Engineer: A strand valine, its backbone open to hydrogen bonding, marks this site on bacterial holo-[acyl-carrier-protein] synthase.

The target sequence is: MIFGIGVDLVKIPRIAAALGRFGERFKNKVFTPQEIAYCDGNSQSANNYALRFAAKEAFSKALGVGLRRHGIRWRDVEVVPTSLGRPEVRVSGRAAELCETAEIKGMFVSLTDEGDFGIAVVVLER

The starting nanobody is: QVQLQESGGGLVQAGGSLRLSCAASGNLSRLNLVGWYRQAPGKERELVASIVSNIKTNYADSVKGRFTISRDNAKNTVYLQMNSLKPEDTAVYYCAASSIYLLGPSAGRPENYDYWGQGTQVTVSS

Predicted starting complex, target first:
């Protein structure tokens, strides 16, 4: 049964500007070490950061809470690349507690970008 | 820092039963992902069963219908009930855990587990 669906649209240049302006402070606040390593090792670094930013927003929308409310940290929500192409989401901290309370049995994410925009979709299943 | 200690292994005749226990030194309710792995001589470590919180269980095909994973957060203990044991079940059994909430196929990968027990030997005679 679908518990919730979240969608987030992000302007890639705005994420690129935040990366340039704030550097490591922005990276370490929003992204996990594994996400940083993945994005920095990729030629489309800004696109990949933007999509992960959008995925974290989409997750919170799917759960029905804001990221900053209920103690959810940006880094509690992590996009995990897989060798077969489809990304996965794993959660920790307060996000994991809320998923347990909501009895979430499935978490799905899809990412795409075109031009200056990225889109993330998250589906939570109960 | 979490420490895991397995117990309940031993020698058993084919068709018999054993119940493995995994005692956690910390608060088990904070360890969302728990798994039992096994490793036979000359083989790679393989997932036997996993449980996410008390919500989703997963089993290797070779043990479905014979093994049951469960957890008792009040006792900080995870169990593996092994029924209808076969000589092929002979292995060292390991308890593993992580604080992450991960529902996709990557939950079967050992690199997603942060804490590992020392192992307990299970030997099934024919």
């Amino acid at each position: 049964m679908i518990f919730g669906i979240g969608v987030d649209l992000v302007k890639i240049p705005r994420i690129a500007a935040a990366l340039g302006r704030f550097g490591e402070r922005f990276k370490n606040k929003v992204f996990t070490p594994q996400e940083i390593a993945y994005c920095d090792g990729n030629s489309q670094s800004a696109n990949n950061y933007a999509l992960r930013f959008a995925a974290k927003e989409a997750f919170s929308k799917a759960l029905g809470v804001g990221l900053r409310r209920h103690g959810i940290r940006w880094r509690d929500v992590e996009v995990v690349p897989t060798s077969l192409g489809r990304p996965e989401v794993r959660v920790s901290g307060r996000a994991a507690e809320l998923c347990e309370t909501a009895e979430i049995k499935g978490m799905f994410v899809s990412l795409t970008d075109e031009g200056d925009f990225g889109i993330a979709v998250v589906v939570l299943e109960r | 820092q979490v420490q895991l200690q397995e117990s309940g292994g031993g020698l058993v005749q084919a068709g018999g039963s054993l119940r493995l226990s995994c005692a956690a030194s910390g608060n088990l309710s904070r360890l969302n992902l728990v798994g039992w792995y096994r490793q036979a001589p000359g083989k790679e470590r393989e997932l036997v069963a996993s449980i996410v919180s008390n919500i989703k269980t997963n089993y290797a095909d070779s043990v479905k219908g014979r093994f049951t994973i469960s957890r008792d957060n009040a006792k900080n203990t995870v169990y593996l009930q092994m029924n209808s044991l076969k000589p092929e079940d002979t292995a060292v059994y390991y308890c593993a855990a992580s604080s992450i909430y991960l529902l996709g196929p990557s939950a079967g990968r050992p690199e997603n587990y942060d804490y590992w027990g020392q192992g307990t030997q299970v030997t099934v005679s024919s």

Analyst: All structures and binding effects here are computed, and none is measured.

Engineer: What does the binder replacement N112T do?

Analyst: Asn112, in CDR3, hydrogen-bonds to target Arg90. The replacement is predicted to strengthen binding, so this becomes the parent, the design that further steps build on. Threonine only grazes Arg90, and the contacts do not explain the gain.

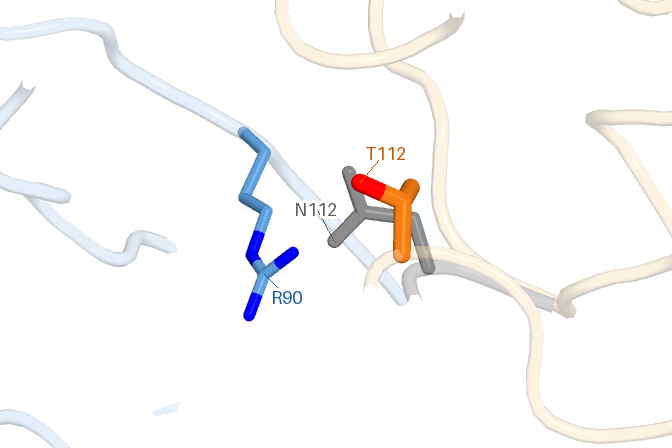
N112T beside target Arg90, with the old side chain gray, the new one orange and the target blue. Dashes in these pictures mark polar contacts in a single prediction; some don't hold up in repeat predictions, and the text doesn't count them.

Engineer: And K56E, in CDR2?

Analyst: Lys56 hydrogen-bonds to the backbone of target Lys105. Predicted affinity falls sharply, and the parent stays. No reliable bound arrangement emerges. Glutamate cannot donate that bond, and nearby target Glu100 and Glu103 may repel it.

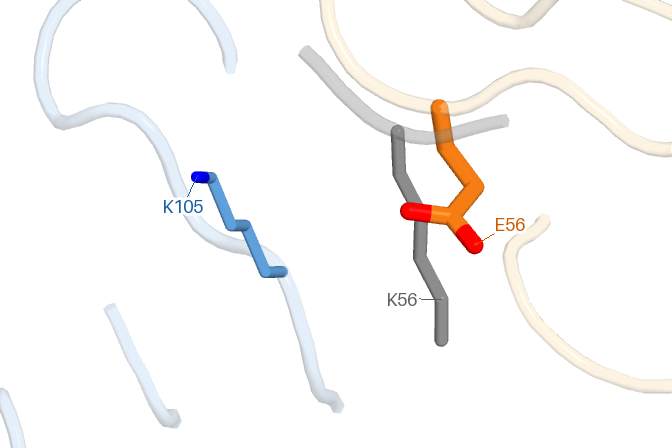
K56E beside target Lys105.

Engineer: What about Y101F, in CDR3?

Analyst: Tyr101 pairs backbone to backbone with target Val91, lies against Val91, Ala96, Cys99 and Glu100, and hydrogen-bonds to the Ile104 backbone. Predicted binding is weaker, so tyrosine stays. Phenylalanine keeps the pairing and packing and adds target Met107, while binder Ile55 picks up target Glu100. The Ile104 bond disappears, which suggests that the hydroxyl is worth more than the added packing.

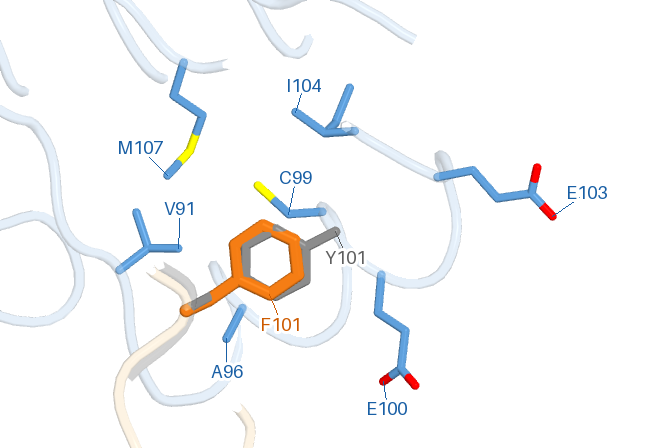
Y101F among target Val91, Ala96, Cys99, Glu100, Ile104 and Met107.

Engineer: How does L103R fare in the same loop?

Analyst: Leu103 rests on the target stretch from Ile104 to Met107. The replacement is predicted to be severely damaging and is dropped. The variant has no dependable placement, probably because a long, charged side chain fits poorly where a nonpolar one sits against backbone and methionine.

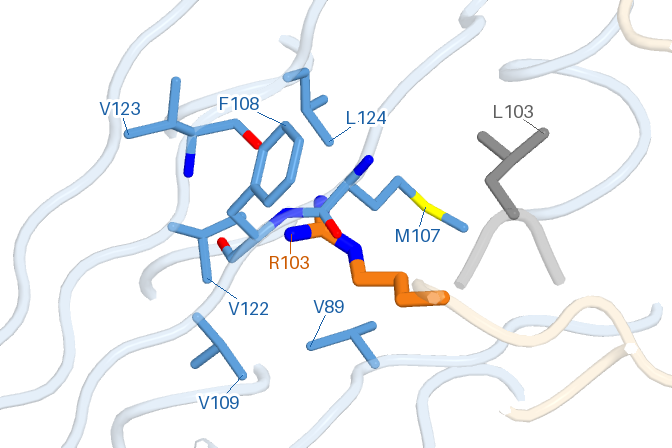
L103R laid onto the parent's pose, near target Val89, Met107, Phe108 and Val109.

Engineer: And L103V?

Analyst: This replaces the same leucine, lying along target Ile104 to Met107. Predicted affinity rises, and Val103 joins the parent. It gives up Ile104 but keeps Lys105, Gly106 and Met107. A compact, branched side chain may fit more easily or steady the loop while keeping the contact nonpolar.

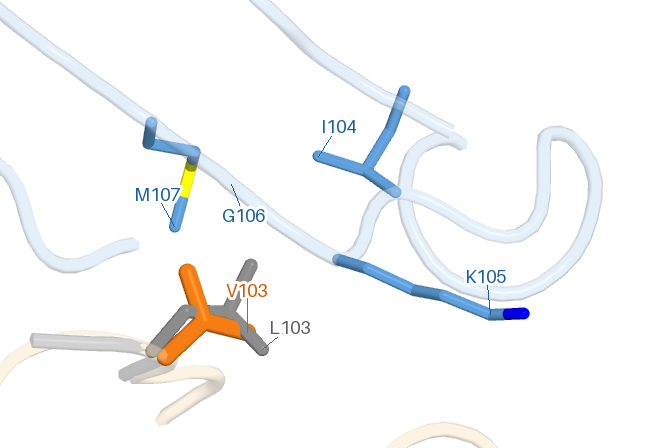
L103V against target Ile104, Lys105, Gly106 and Met107.

Engineer: What happens next door with L102P?

Analyst: Leu102 leans on target Glu88 and Arg90. Predicted binding is far weaker, so leucine remains. No convincing complex is found. Proline removes a backbone NH and restricts the chain, which could distort the neighbouring pairing of binder Tyr101 with target Val91.

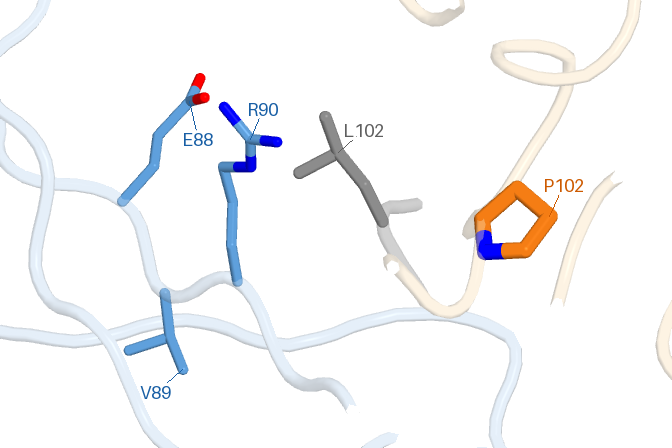
L102P beside target Glu88, Val89 and Arg90.

Engineer: What does Y101I do?

Analyst: In this parent, Tyr101 bonds to the backbones of target Val91 and Ile104, and nestles among those residues, Ala96, Cys99, Glu100 and Met107. Isoleucine is predicted to weaken binding greatly and is discarded. Its binding mode is uncertain. Losing both ring and hydroxyl likely costs more than losing the hydroxyl alone, since isoleucine cannot reach as far.

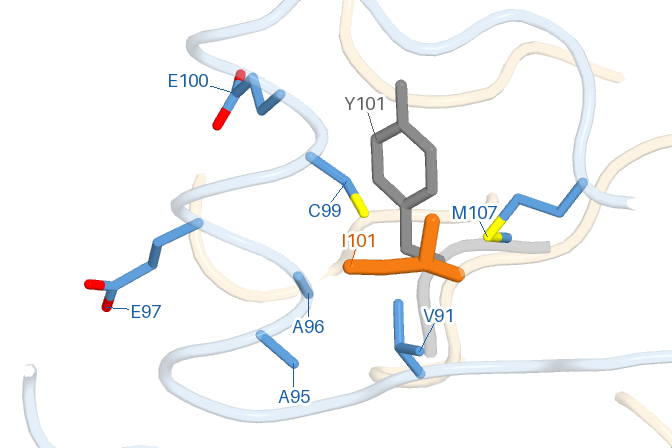
Y101I laid onto the parent's pose, among target Val91, Ala96, Cys99, Glu100 and Met107.

Engineer: How about G104A, also in CDR3?

Analyst: Binder Gly104 just brushes target Glu88. Predicted affinity falls, and glycine is kept. Alanine does settle against Glu88, but its methyl group may hinder a loop shape that glycine adopts easily.

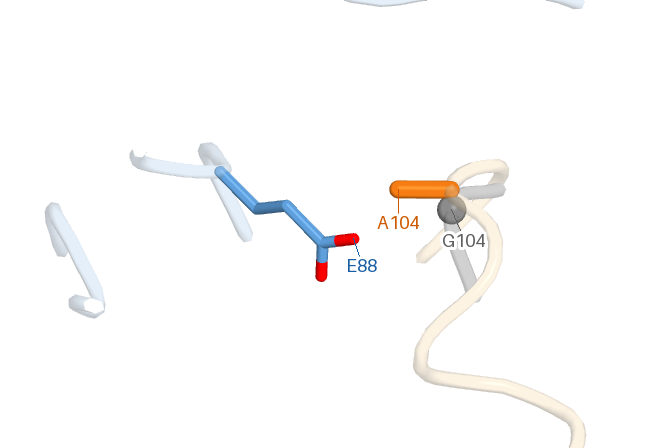
G104A beside target Glu88.

Engineer: And I55E, in CDR2?

Analyst: Ile55 lies against target Glu103 and Lys105. This step is predicted to be highly damaging, leaving the parent unchanged. No trustworthy pose results. Although glutamate could in principle pair with Lys105, it probably sacrifices nonpolar packing and brings negative charge too near target Glu100 and Glu103.

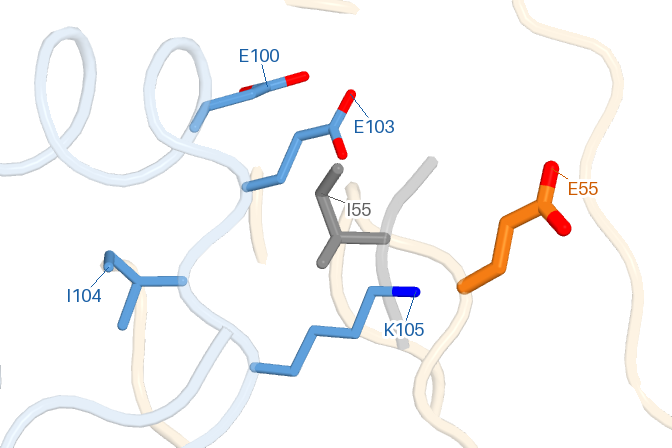
I55E near target Glu100, Glu103, Ile104 and Lys105.

Engineer: What comes of N32H, in CDR1?

Analyst: Asn32 makes only glancing contact with target Ala96 and Glu100. Histidine is predicted to be advantageous and is carried forward. It sits against Ala96, so its broader ring plausibly covers helix surface that asparagine hardly reaches.

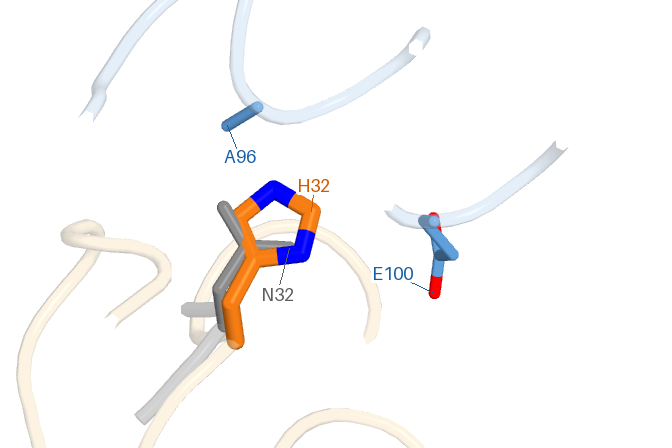
N32H beside target Ala96 and Glu100.

Engineer: And R30K nearby?

Analyst: Arg30 has no persistent target contact. Predicted binding is essentially unchanged, and the parent keeps arginine. Lysine forms a salt bridge with target Glu97, but the attraction may only repay the cost of displacing water from both charges.

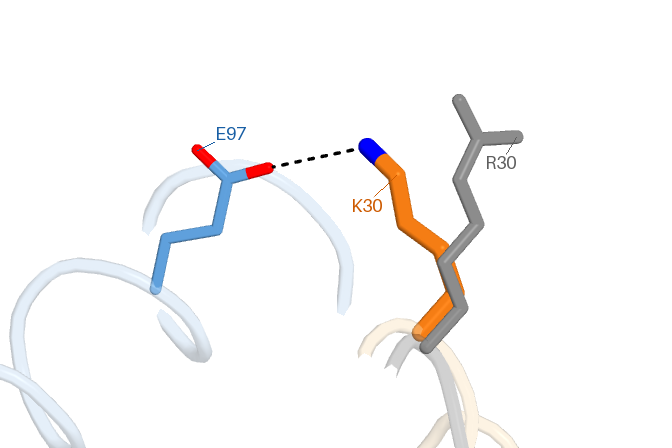
R30K beside target Glu97.

Engineer: What does G104K do in CDR3?

Analyst: Gly104 still skims target Glu88. Predicted affinity falls steeply, so lysine is not adopted. Despite its opposite charge, it too hardly meets Glu88. Binder Ile55 gains target Glu100, but binder Lys56 loses its bond to target Lys105, Tyr101 its packing with target Met107, and binder Ser106 its backbone bond to Glu88. The replacement seems to shift the wider interface.

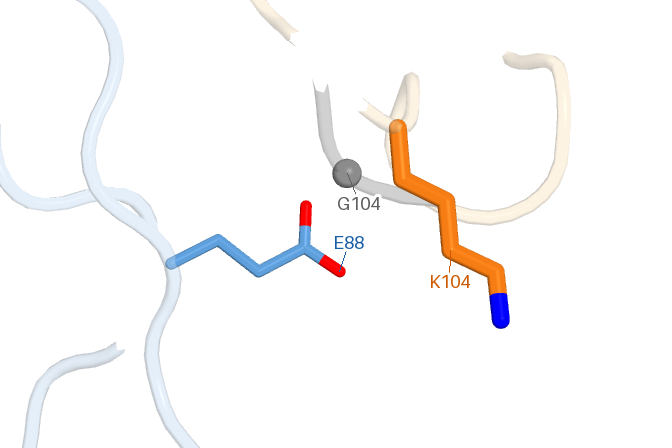
G104K beside target Glu88.

Engineer: And G104R?

Analyst: The starting point is again glycine's faint contact with target Glu88. Predicted binding is much weaker, and the parent stands. Arginine lies against Glu88 but approaches the like charge of target Arg86. Binder Ile55 gains target Glu100, while binder Lys56, Tyr101 and Leu102 lose contacts with target Lys105, Met107 and Glu88, respectively. Alanine is also unfavourable, so the loop probably needs glycine's smallness or flexibility, with bulk and charge adding to the penalty.

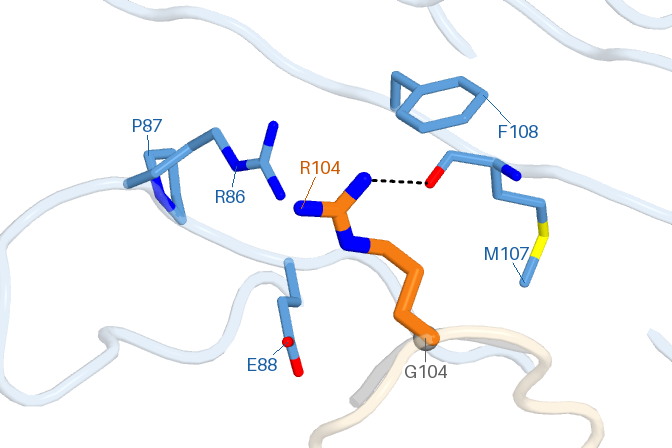
G104R near target Arg86, Pro87, Glu88, Met107 and Phe108.

Engineer: How does V103E turn out?

Analyst: Val103 covers target Lys105, Gly106 and Met107. The replacement is predicted to weaken binding substantially, so valine stays. Glutamate still touches Lys105 and Gly106, but trades Met107 packing for a bond to its backbone. Binder Ile55 gains target Glu100, while Lys56 loses its bond to target Lys105 and Tyr101 its packing with target Ile104. Together with L103R, this suggests that either charge is costly here.

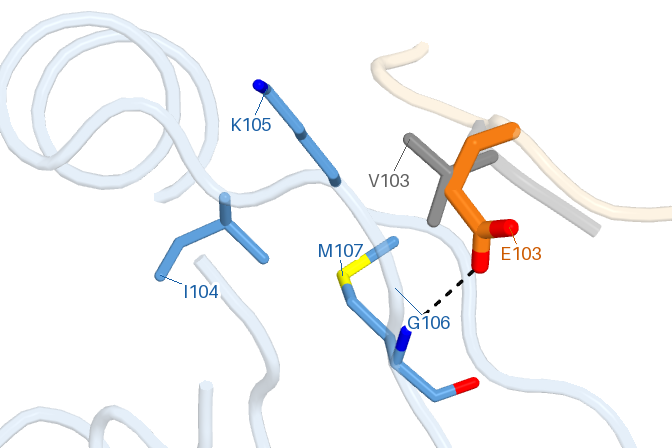
V103E against target Ile104, Lys105, Gly106 and Met107.

Engineer: What about R109L, further along CDR3?

Analyst: Arg109 lightly touches target Pro81. Leucine is predicted to be tolerated, with no clear gain, and is not retained. It makes no lasting target contact, so this position is probably peripheral.

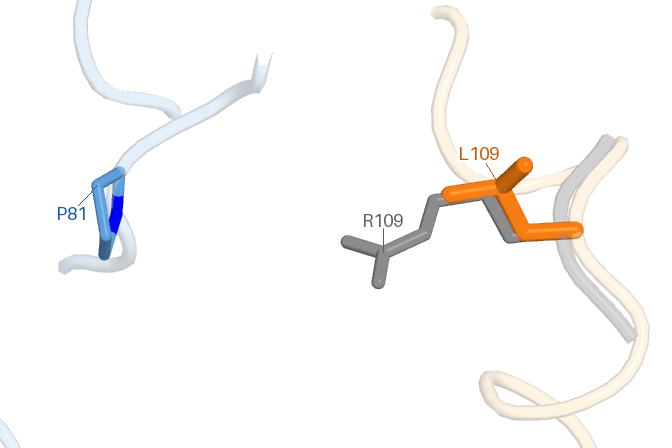
R109L near target Pro81.

Engineer: Which design is best overall?

Analyst: The one carrying N32H, L103V and N112T, whose predicted binding is far stronger than the starting nanobody's, with a confidently modelled interface.

Its sequence is: QVQLQESGGGLVQAGGSLRLSCAASGNLSRLHLVGWYRQAPGKERELVASIVSNIKTNYADSVKGRFTISRDNAKNTVYLQMNSLKPEDTAVYYCAASSIYLVGPSAGRPETYDYWGQGTQVTVSS

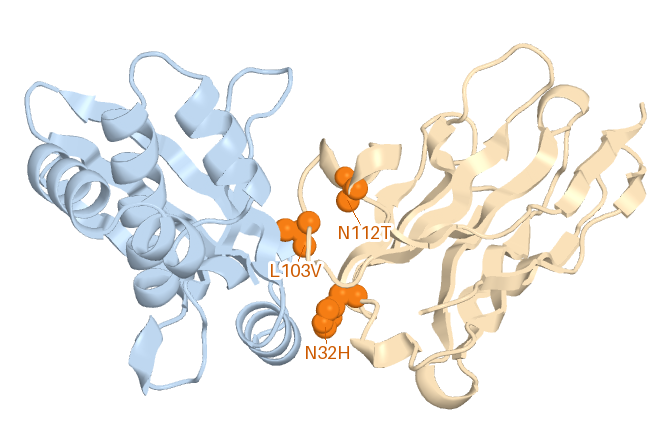
The final complex, with the target pale blue, the binder pale orange and the side chains that differ from the start as orange spheres.

Engineer: What does this target want from a binder?

Analyst: The predictions favor an interface centred on binder Tyr101, with its backbone paired to target Val91, its ring between strand and helix, and its hydroxyl reaching the target Ile104 backbone. Around it, they favor nonpolar Leu102 across target Glu88 and Arg90, compact Val103 against target Lys105 to Met107, and glycine at binder position 104.

In the other loops, they favor nonpolar Ile55, the hydrogen-bond donor Lys56, and the His32 ring on target Ala96. Threonine is preferred to asparagine at binder position 112, for unclear reasons. Binder Ser53 and Ser106 bond to target Glu100 and Glu88, respectively, though no step tests them.

The predictions argue against glutamate at binder positions 55 and 56, loss of the ring or hydroxyl at 101, proline at 102, either charge at 103, and added bulk at 104. They favor preserving this central fit over adding a contact that disturbs it.